The target was an ankyrin repeat domain-containing protein from an unclassified Burkholderia.

Target sequence: LRARRRRRRAAHSDAASDARRIQMRHPELPGALPDERLRLLPDAAAWGSGDAVKVMVELGWPIAARGGDWDASALNHAVFRGDADLLAFLFAHGANWRDMHGFGSDALGTLSWASVNEPEHVGASDWEACARVLLAHGVPQAARDPSNPDGVLIDGRAMRFSEAVTDVLLGIDGGPTASI

Starting minibinder sequence: MSKREKYLNILDKEEKKKFLKFIADKNGKEVVVSEDEDELIEQIEEIIEENDIDFEKALAEFFVKLKE

Backbone model:
Amino acid sequence: LRARRRRRRAAHSDAASDARRIQMRHPELPGALPDERLRLLPDAAAWGSGDAVKVMVELGWPIAARGGDWDASALNHAVFRGDADLLAFLFAHGANWRDMHGFGSDALGTLSWASVNEPEHVGASDWEACARVLLAHGVPQAARDPSNPDGVLIDGRAMRFSEAVTDVLLGIDGGPTASI
Amino acid sequence: MSKREKYLNILDKEEKKKFLKFIADKNGKEVVVSEDEDELIEQIEEIIEENDIDFEKALAEFFVKLKE
Repeated sequence: LRARRRRRRAAHSDAASDARRIQMRHPELPGALPDERLRLLPDAAAWGSGDAVKVMVELGWPIAARGGDWDASALNHAVFRGDADLLAFLFAHGANWRDMHGFGSDALGTLSWASVNEPEHVGASDWEACARVLLAHGVPQAARDPSNPDGVLIDGRAMRFSEAVTDVLLGIDGGPTASI
Repeated sequence: MSKREKYLNILDKEEKKKFLKFIADKNGKEVVVSEDEDELIEQIEEIIEENDIDFEKALAEFFVKLKE
């Protein structure tokens, strides 16, 4: 409904309104609304449609595009959902764990929040596995924070994670499960 | 608003017609493409539900074809 109202308003006769209306009706043209349709990739990641994300990435869609309710790349949505398989796939295709999201942080910030709050999703979430994948793809090893026993120092930051994820980031063997 | 509704609202009427034909053809279904936009939405949703179509994947493939 809002998109239809926007298209009606874009039909106003001034030059800026006309250009916007043309762009909304012909998204395939150079200079059309370039980000609107490409947001399907991060939106699908947010919704848990990992197979669709993989198809889009293989077809050359922009892997770093931001979307979903908190303006995040597919990598950050995968971390939020605890989807280690999708996370590993995205790394294999050049995703960057430092991609900023709408809350002003990166994948470490996402992992911190998600591991502690355990947001509910359809399907299994495995934030320990996500931590292992992040370490394998350039996130530096954590150390205990000597000034805060509940936290770690990682990437020059004082951060807090769930106990299980903390053990993984510290390199402590014997996390809750060795599998995925 | 459902994720399906979000992206259907981005498509204009002619794009909805093309998408309907795209998913119908892909699933071996016959469809008489409506000239009414609200009926187009209903036709698209019916084919998606009847054939258990992965909407996000189908739409992604459709957007690639539109650029070609």

All structures and binding outcomes described here were computed, and none was measured.

The first trial made the change V64N in the binder's fourth helix, and the predicted grip on the target was tighter than before. Val64 had rested against the target's Leu59, and the polar asparagine did the same, so this contact did not explain the gain. The binder also shifted on the target, which may have contributed. This variant became the current lead.

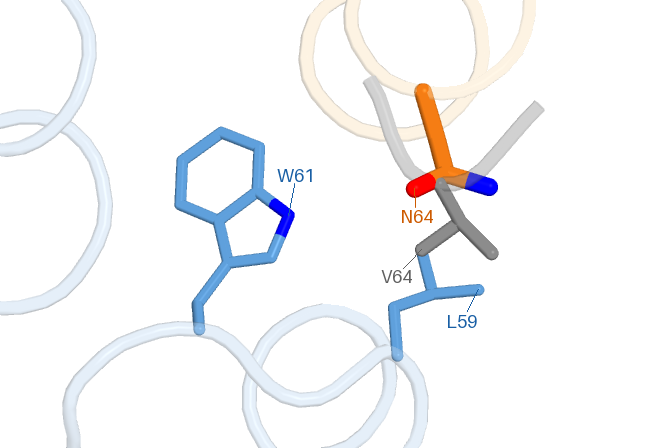
V64N is shown with the old side chain in gray, the new one in orange, and the target's Leu59 and Trp61 in blue. Throughout, dashed lines are the polar contacts of just the one model drawn; a bond that most other predictions lack is treated as absent in the text.

In the second trial, F63L, placed in the fourth helix of the current lead, shifted predicted binding very unfavorably. The ring of Phe63 had lain against the target's Arg37, Leu40 and Trp61. With leucine, the binder could not be placed reliably, suggesting that this design depended on the broad aromatic surface. Phe63 was retained.

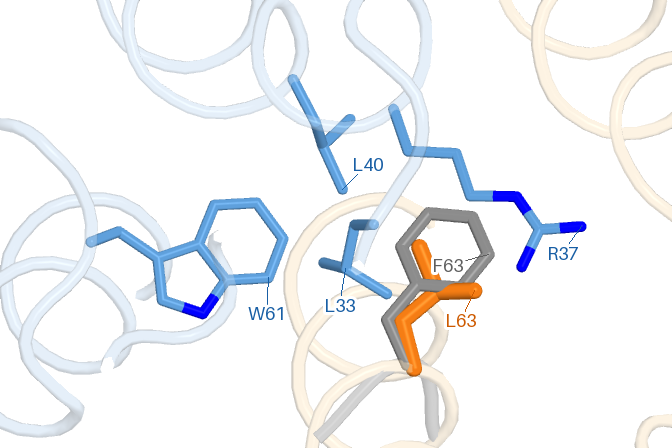
F63L is overlaid on the earlier design's pose, beside the target's Leu33, Arg37, Leu40 and Trp61.

The third trial, I10L in the first helix, was predicted to leave the binder about as able to bind as before. Ile10 had touched the target's Arg37, whereas leucine touched the neighboring Glu36. The two side chains, equal in size but differently branched, apparently made contacts of similar worth. The current lead was unchanged.

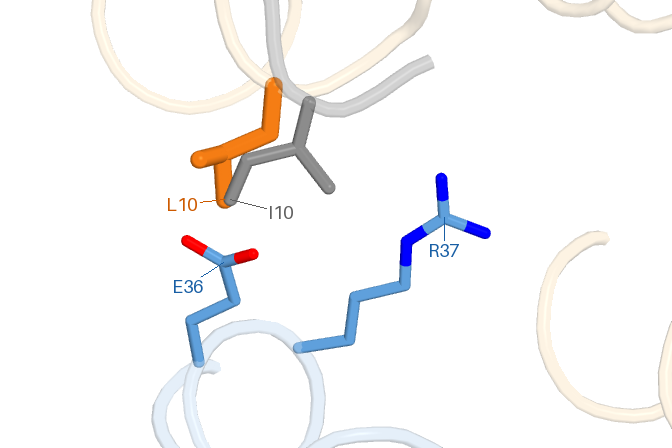
I10L is shown near the target's Glu36 and Arg37.

With E56D and F63L together in the fourth trial, the computed affinity fell sharply. Glu56, in the binder's fourth helix, had met the target's Leu40, Ala44 and Trp47 and formed a hydrogen bond with its Ser49. The shorter aspartate might have lacked that reach, but there was no dependable structure to inspect. Since F63L alone had already been very costly, the effect of E56D remained unknown. Neither change was kept.

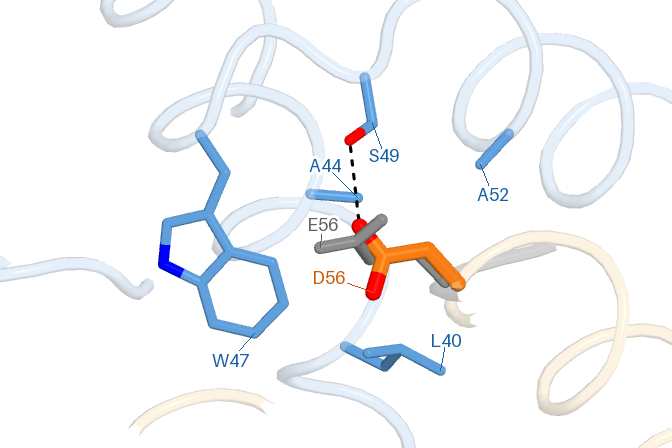
E56D is shown among the target's Leu40, Ala44, Trp47, Ser49 and Ala52.

Calculations for the fifth trial indicated that N64R strongly disfavored complex formation. The binder's Asn64 had sat against the target's Leu59, and arginine left the binding arrangement uncertain. Both valine and asparagine had been accommodated here, so the difficulty was plausibly length or charge more than polarity. Asn64 stayed.

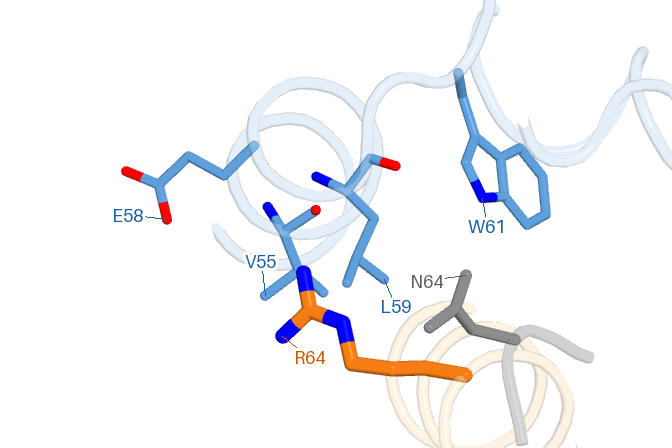
N64R is superimposed on the earlier design's pose, with the target's Val55, Glu58, Leu59 and Trp61.

With I10L and K57I in the sixth trial, the modelled binder held the target more firmly. Lys57, in the fourth helix, had contacted the target's Ala52 and Val55. Isoleucine kept these partners and added Asp51, while Leu10 again traded the target's Arg37 for Glu36. Elsewhere, the binder's Lys67 reached the target's Leu33, and the binder's Glu56 left the target's Ala44. Because I10L alone had been neutral, K57I probably supplied the gain, perhaps by covering small nonpolar residues better than a flexible, charged lysine could. Both changes entered the current lead.

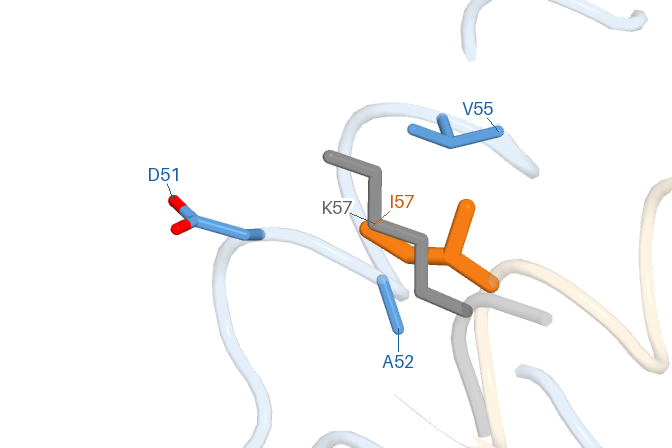
K57I is shown beside the target's Asp51, Ala52 and Val55.

The seventh trial combined K3L and Y7L in the first helix, and the predicted grip was far looser. Leu3 touched the target's Trp47, as Lys3 had. Tyr7 had nestled against the target's Leu40, Asp43 and Trp47, with hydrogen bonds to Asp43 and to the backbone of Arg39 and Leu40. Leu7, lacking both ring and hydroxyl, kept only the Trp47 contact. The binder's Lys6 also lost its salt bridge to the target's Asp43, although the binder's Glu56 gained a hydrogen bond to the target's Ser49. Losing the tyrosine network was a plausible cause, but the changes were not tested apart. Both were discarded.

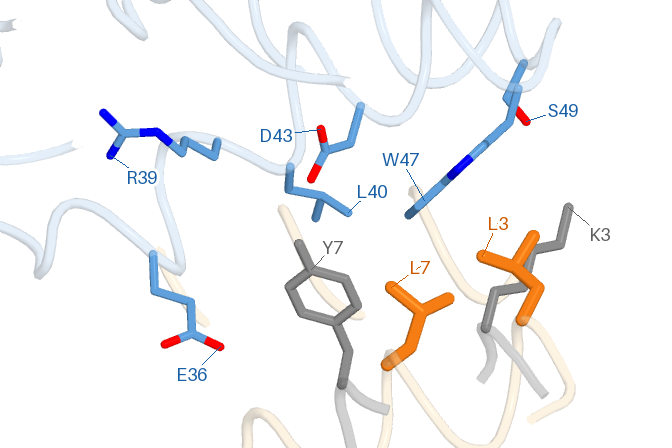
Y7L and K3L are shown with the target's Glu36, Arg39, Leu40, Asp43, Trp47 and Ser49.

In the eighth trial, placing E61L in the current lead left predicted binding about where it was. The binder's Glu61, in the fourth helix, had no consistent partner, and leucine only grazed the target's Val55 and Leu59. The binder's Lys67 also lost touch with the target's Leu33. Position 61 seemed too peripheral for extra hydrophobic surface to matter much, and the change was not kept.

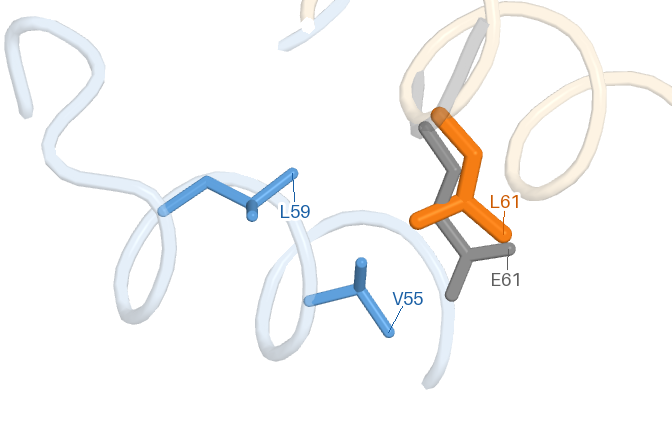
E61L is shown near the target's Val55 and Leu59.

The ninth trial returned to F63L, which was predicted to leave the binder better able to bind. Phe63 had contacted the target's Leu33, Arg37, Leu40 and Trp61, of which leucine retained Arg37 and Trp61. The binder's Tyr7 and Leu10 now also met the target's Arg37, while Leu10 gave up the target's Glu36 and the binder's Lys67 gave up the target's Leu33. The smaller side chain may have let the first helix settle against Arg37. The same change had been very damaging before I10L and K57I were present, so its value evidently depended on the surrounding sequence. Leu63 was carried forward.

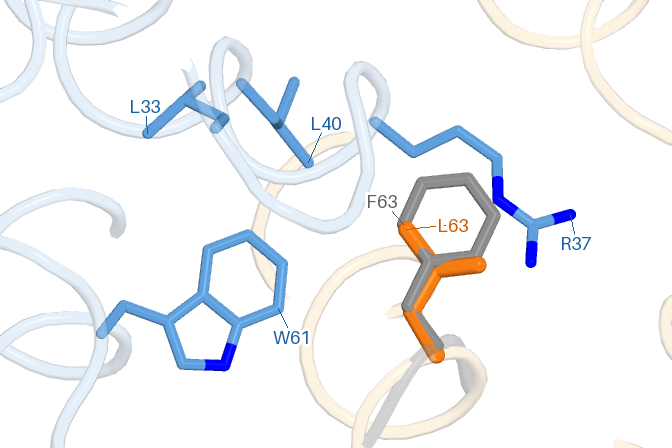
F63L is shown with the target's Leu33, Arg37, Leu40 and Trp61.

With Y7E and A60L in the tenth trial, the computed affinity fell steeply. The binder's Tyr7 had supplied aromatic packing and hydrogen bonds, and its Ala60, in the fourth helix, had fitted against the target's Met56 and Trp61. No trustworthy complex emerged for the variant. Glutamate might have been repelled by the target's Asp43, and leucine might have been too bulky, but this trial could not separate the effects. Neither change was adopted.

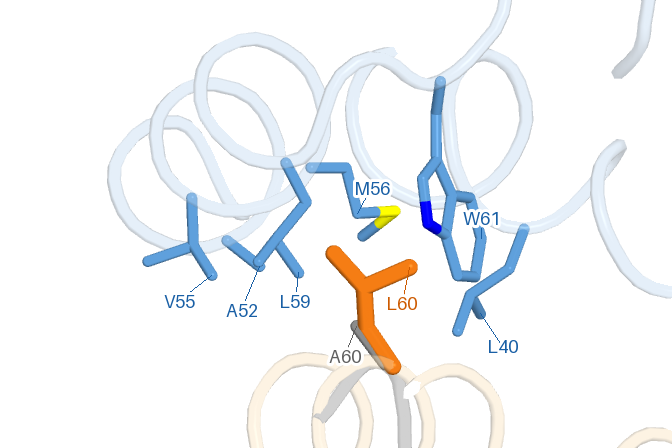
A60L is overlaid on the earlier design's pose, among the target's Leu40, Ala52, Val55, Met56, Leu59 and Trp61.

Calculations for the eleventh trial indicated that E15N strongly disfavored complex formation. Glu15, in the binder's second helix, had formed a salt bridge with the target's Arg37. The shorter, uncharged asparagine made no lasting contact, suggesting that the charge pair was an important anchor. The current lead kept Glu15.

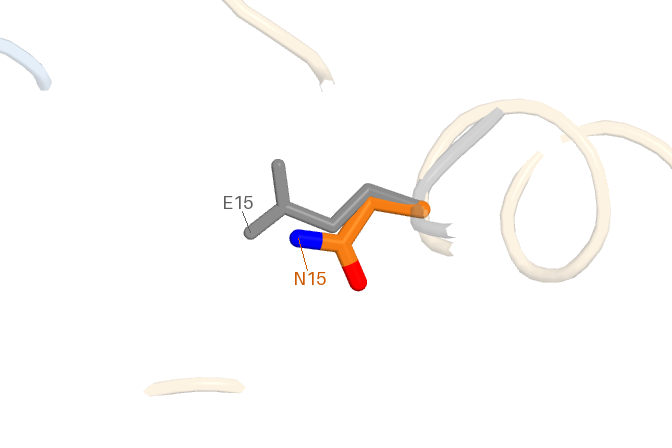
E15N is shown with the old binder laid onto the new pose, and no target residue is near enough to be drawn.

With A60L alone in the twelfth trial, the binder was predicted to hold the target much less firmly. The fit of Ala60 against the target's Met56 and Trp61 gave way to an uncertain placement, probably because there was room for a methyl group but not a leucine. A60L was thus enough to cause a large loss, leaving the separate effect of Y7E unresolved. Ala60 was retained.

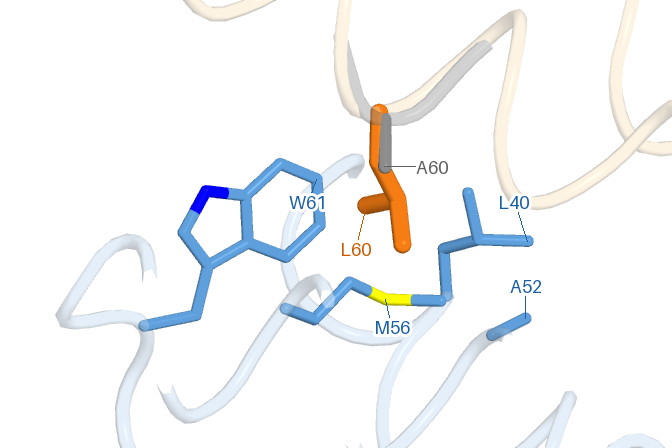
A60L is superimposed on the earlier design's pose, beside the target's Leu40, Ala52, Met56 and Trp61.

The thirteenth trial paired K6R with L10V in the first helix, and the predicted grip was looser than before. Lys6 had formed a salt bridge with the target's Asp43, but arginine, despite carrying the same charge, merely brushed Asp43 and Trp47. Val10 preserved the contact with the target's Arg37, while the binder's Tyr7 lost both its contact with that residue and its hydrogen bond to the backbone of the target's Arg39. Either change could have disturbed the seating of the helix, and both were dropped.

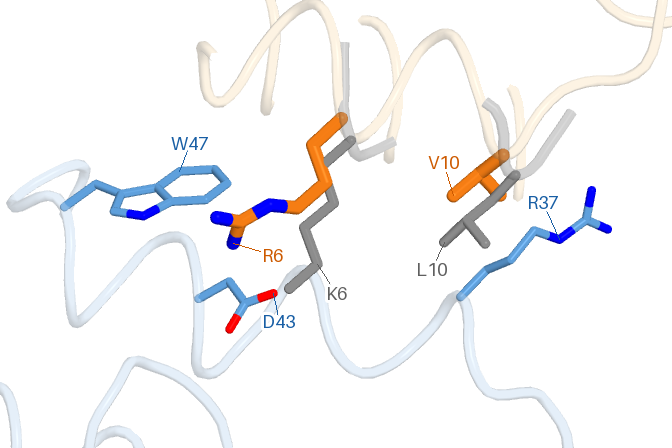
L10V and K6R are shown with the target's Arg37, Asp43 and Trp47.

In the fourteenth trial, L59R and K67H, placed in the fourth helix of the current lead, shifted predicted binding very unfavorably. The binder's Leu59 had leaned on the target's Leu40, whereas its Lys67 had only skimmed the target's Trp61. The variant could not be positioned with confidence. Forcing a charge into a hydrophobic contact was a reasonable explanation, although an effect of histidine could not be excluded. Neither change was kept.

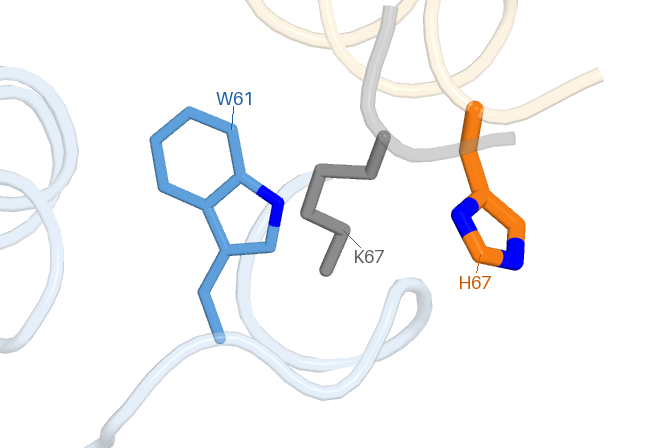
K67H is overlaid on the earlier design's pose, near the target's Trp61.

The fifteenth trial, K3R with K67M, was predicted to leave the binder better able to bind. Arg3 lay against the target's Trp47, as Lys3 had. Met67 replaced a glancing contact with the target's Trp61 by packing against its Asp35 and Leu38, and the binder's Asn64 gained a hydrogen bond to Trp61. Arginine's flat, charged group may have suited the tryptophan ring, and methionine may have offered Leu38 a better nonpolar partner, but neither change could be credited separately. Both were kept.

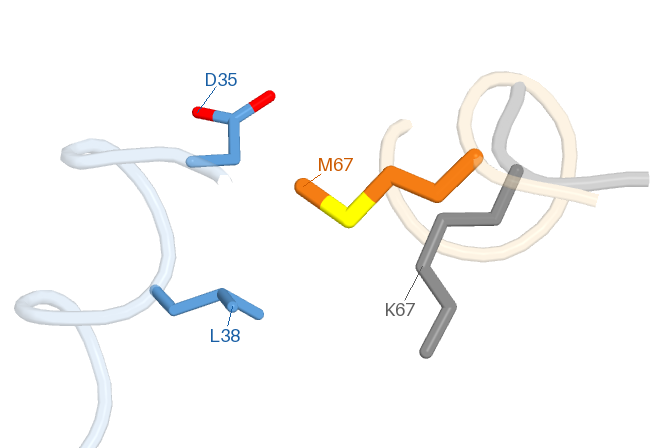
K67M is shown with the old binder laid onto the new pose, beside the target's Asp35 and Leu38.

The best design overall carried K3R, I10L, K57I, F63L, V64N and K67M. It was predicted to bind far better than the starting design, and its interface was modelled with confidence.

Final sequence: MSRREKYLNLLDKEEKKKFLKFIADKNGKEVVVSEDEDELIEQIEEIIEENDIDFEIALAEFLNKLME

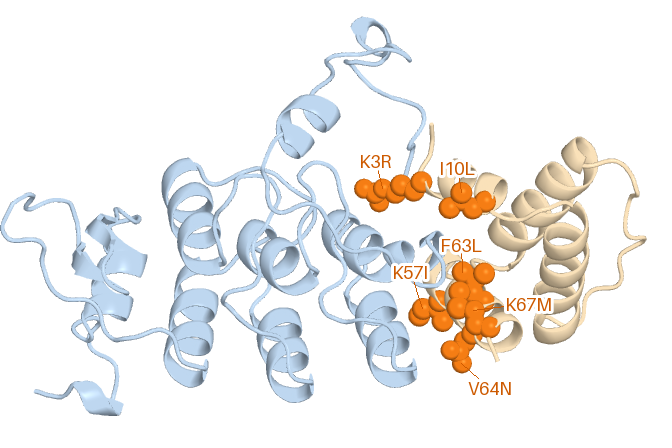
The whole final complex is shown with the target in pale blue, the binder in pale orange, and side chains that differ from the start as orange spheres.

The predictions favored a binder whose first two helices supplied well-matched polar contacts. Tyr7 packed and hydrogen-bonded around the target's Arg39, Leu40 and Asp43, while Lys6 and Glu15 paired with the target's Asp43 and Arg37, respectively. Around these anchors, a long basic side chain at binder position 3 lay against the target's Trp47, and leucine at position 10 met the target's Arg37.

Along the binder's fourth helix, the predictions favored mostly nonpolar side chains of suitable size: Ile57 for the target's Ala52 and Val55, Leu59 for its Leu40, the small Ala60 for its Met56 and Trp61, and Met67, tested only alongside Arg3, for its Asp35 and Leu38. Binder position 64 did best with a compact asparagine, and position 63 favored leucine over phenylalanine only once Leu10 and Ile57 were present. The predictions argued against bulk at binder position 60, arginine at 64 and loss of the charge at 15. Less certainly, because the evidence came from paired changes, they also argued against replacing the binder's Tyr7 or Lys6, or putting a charge at its position 59.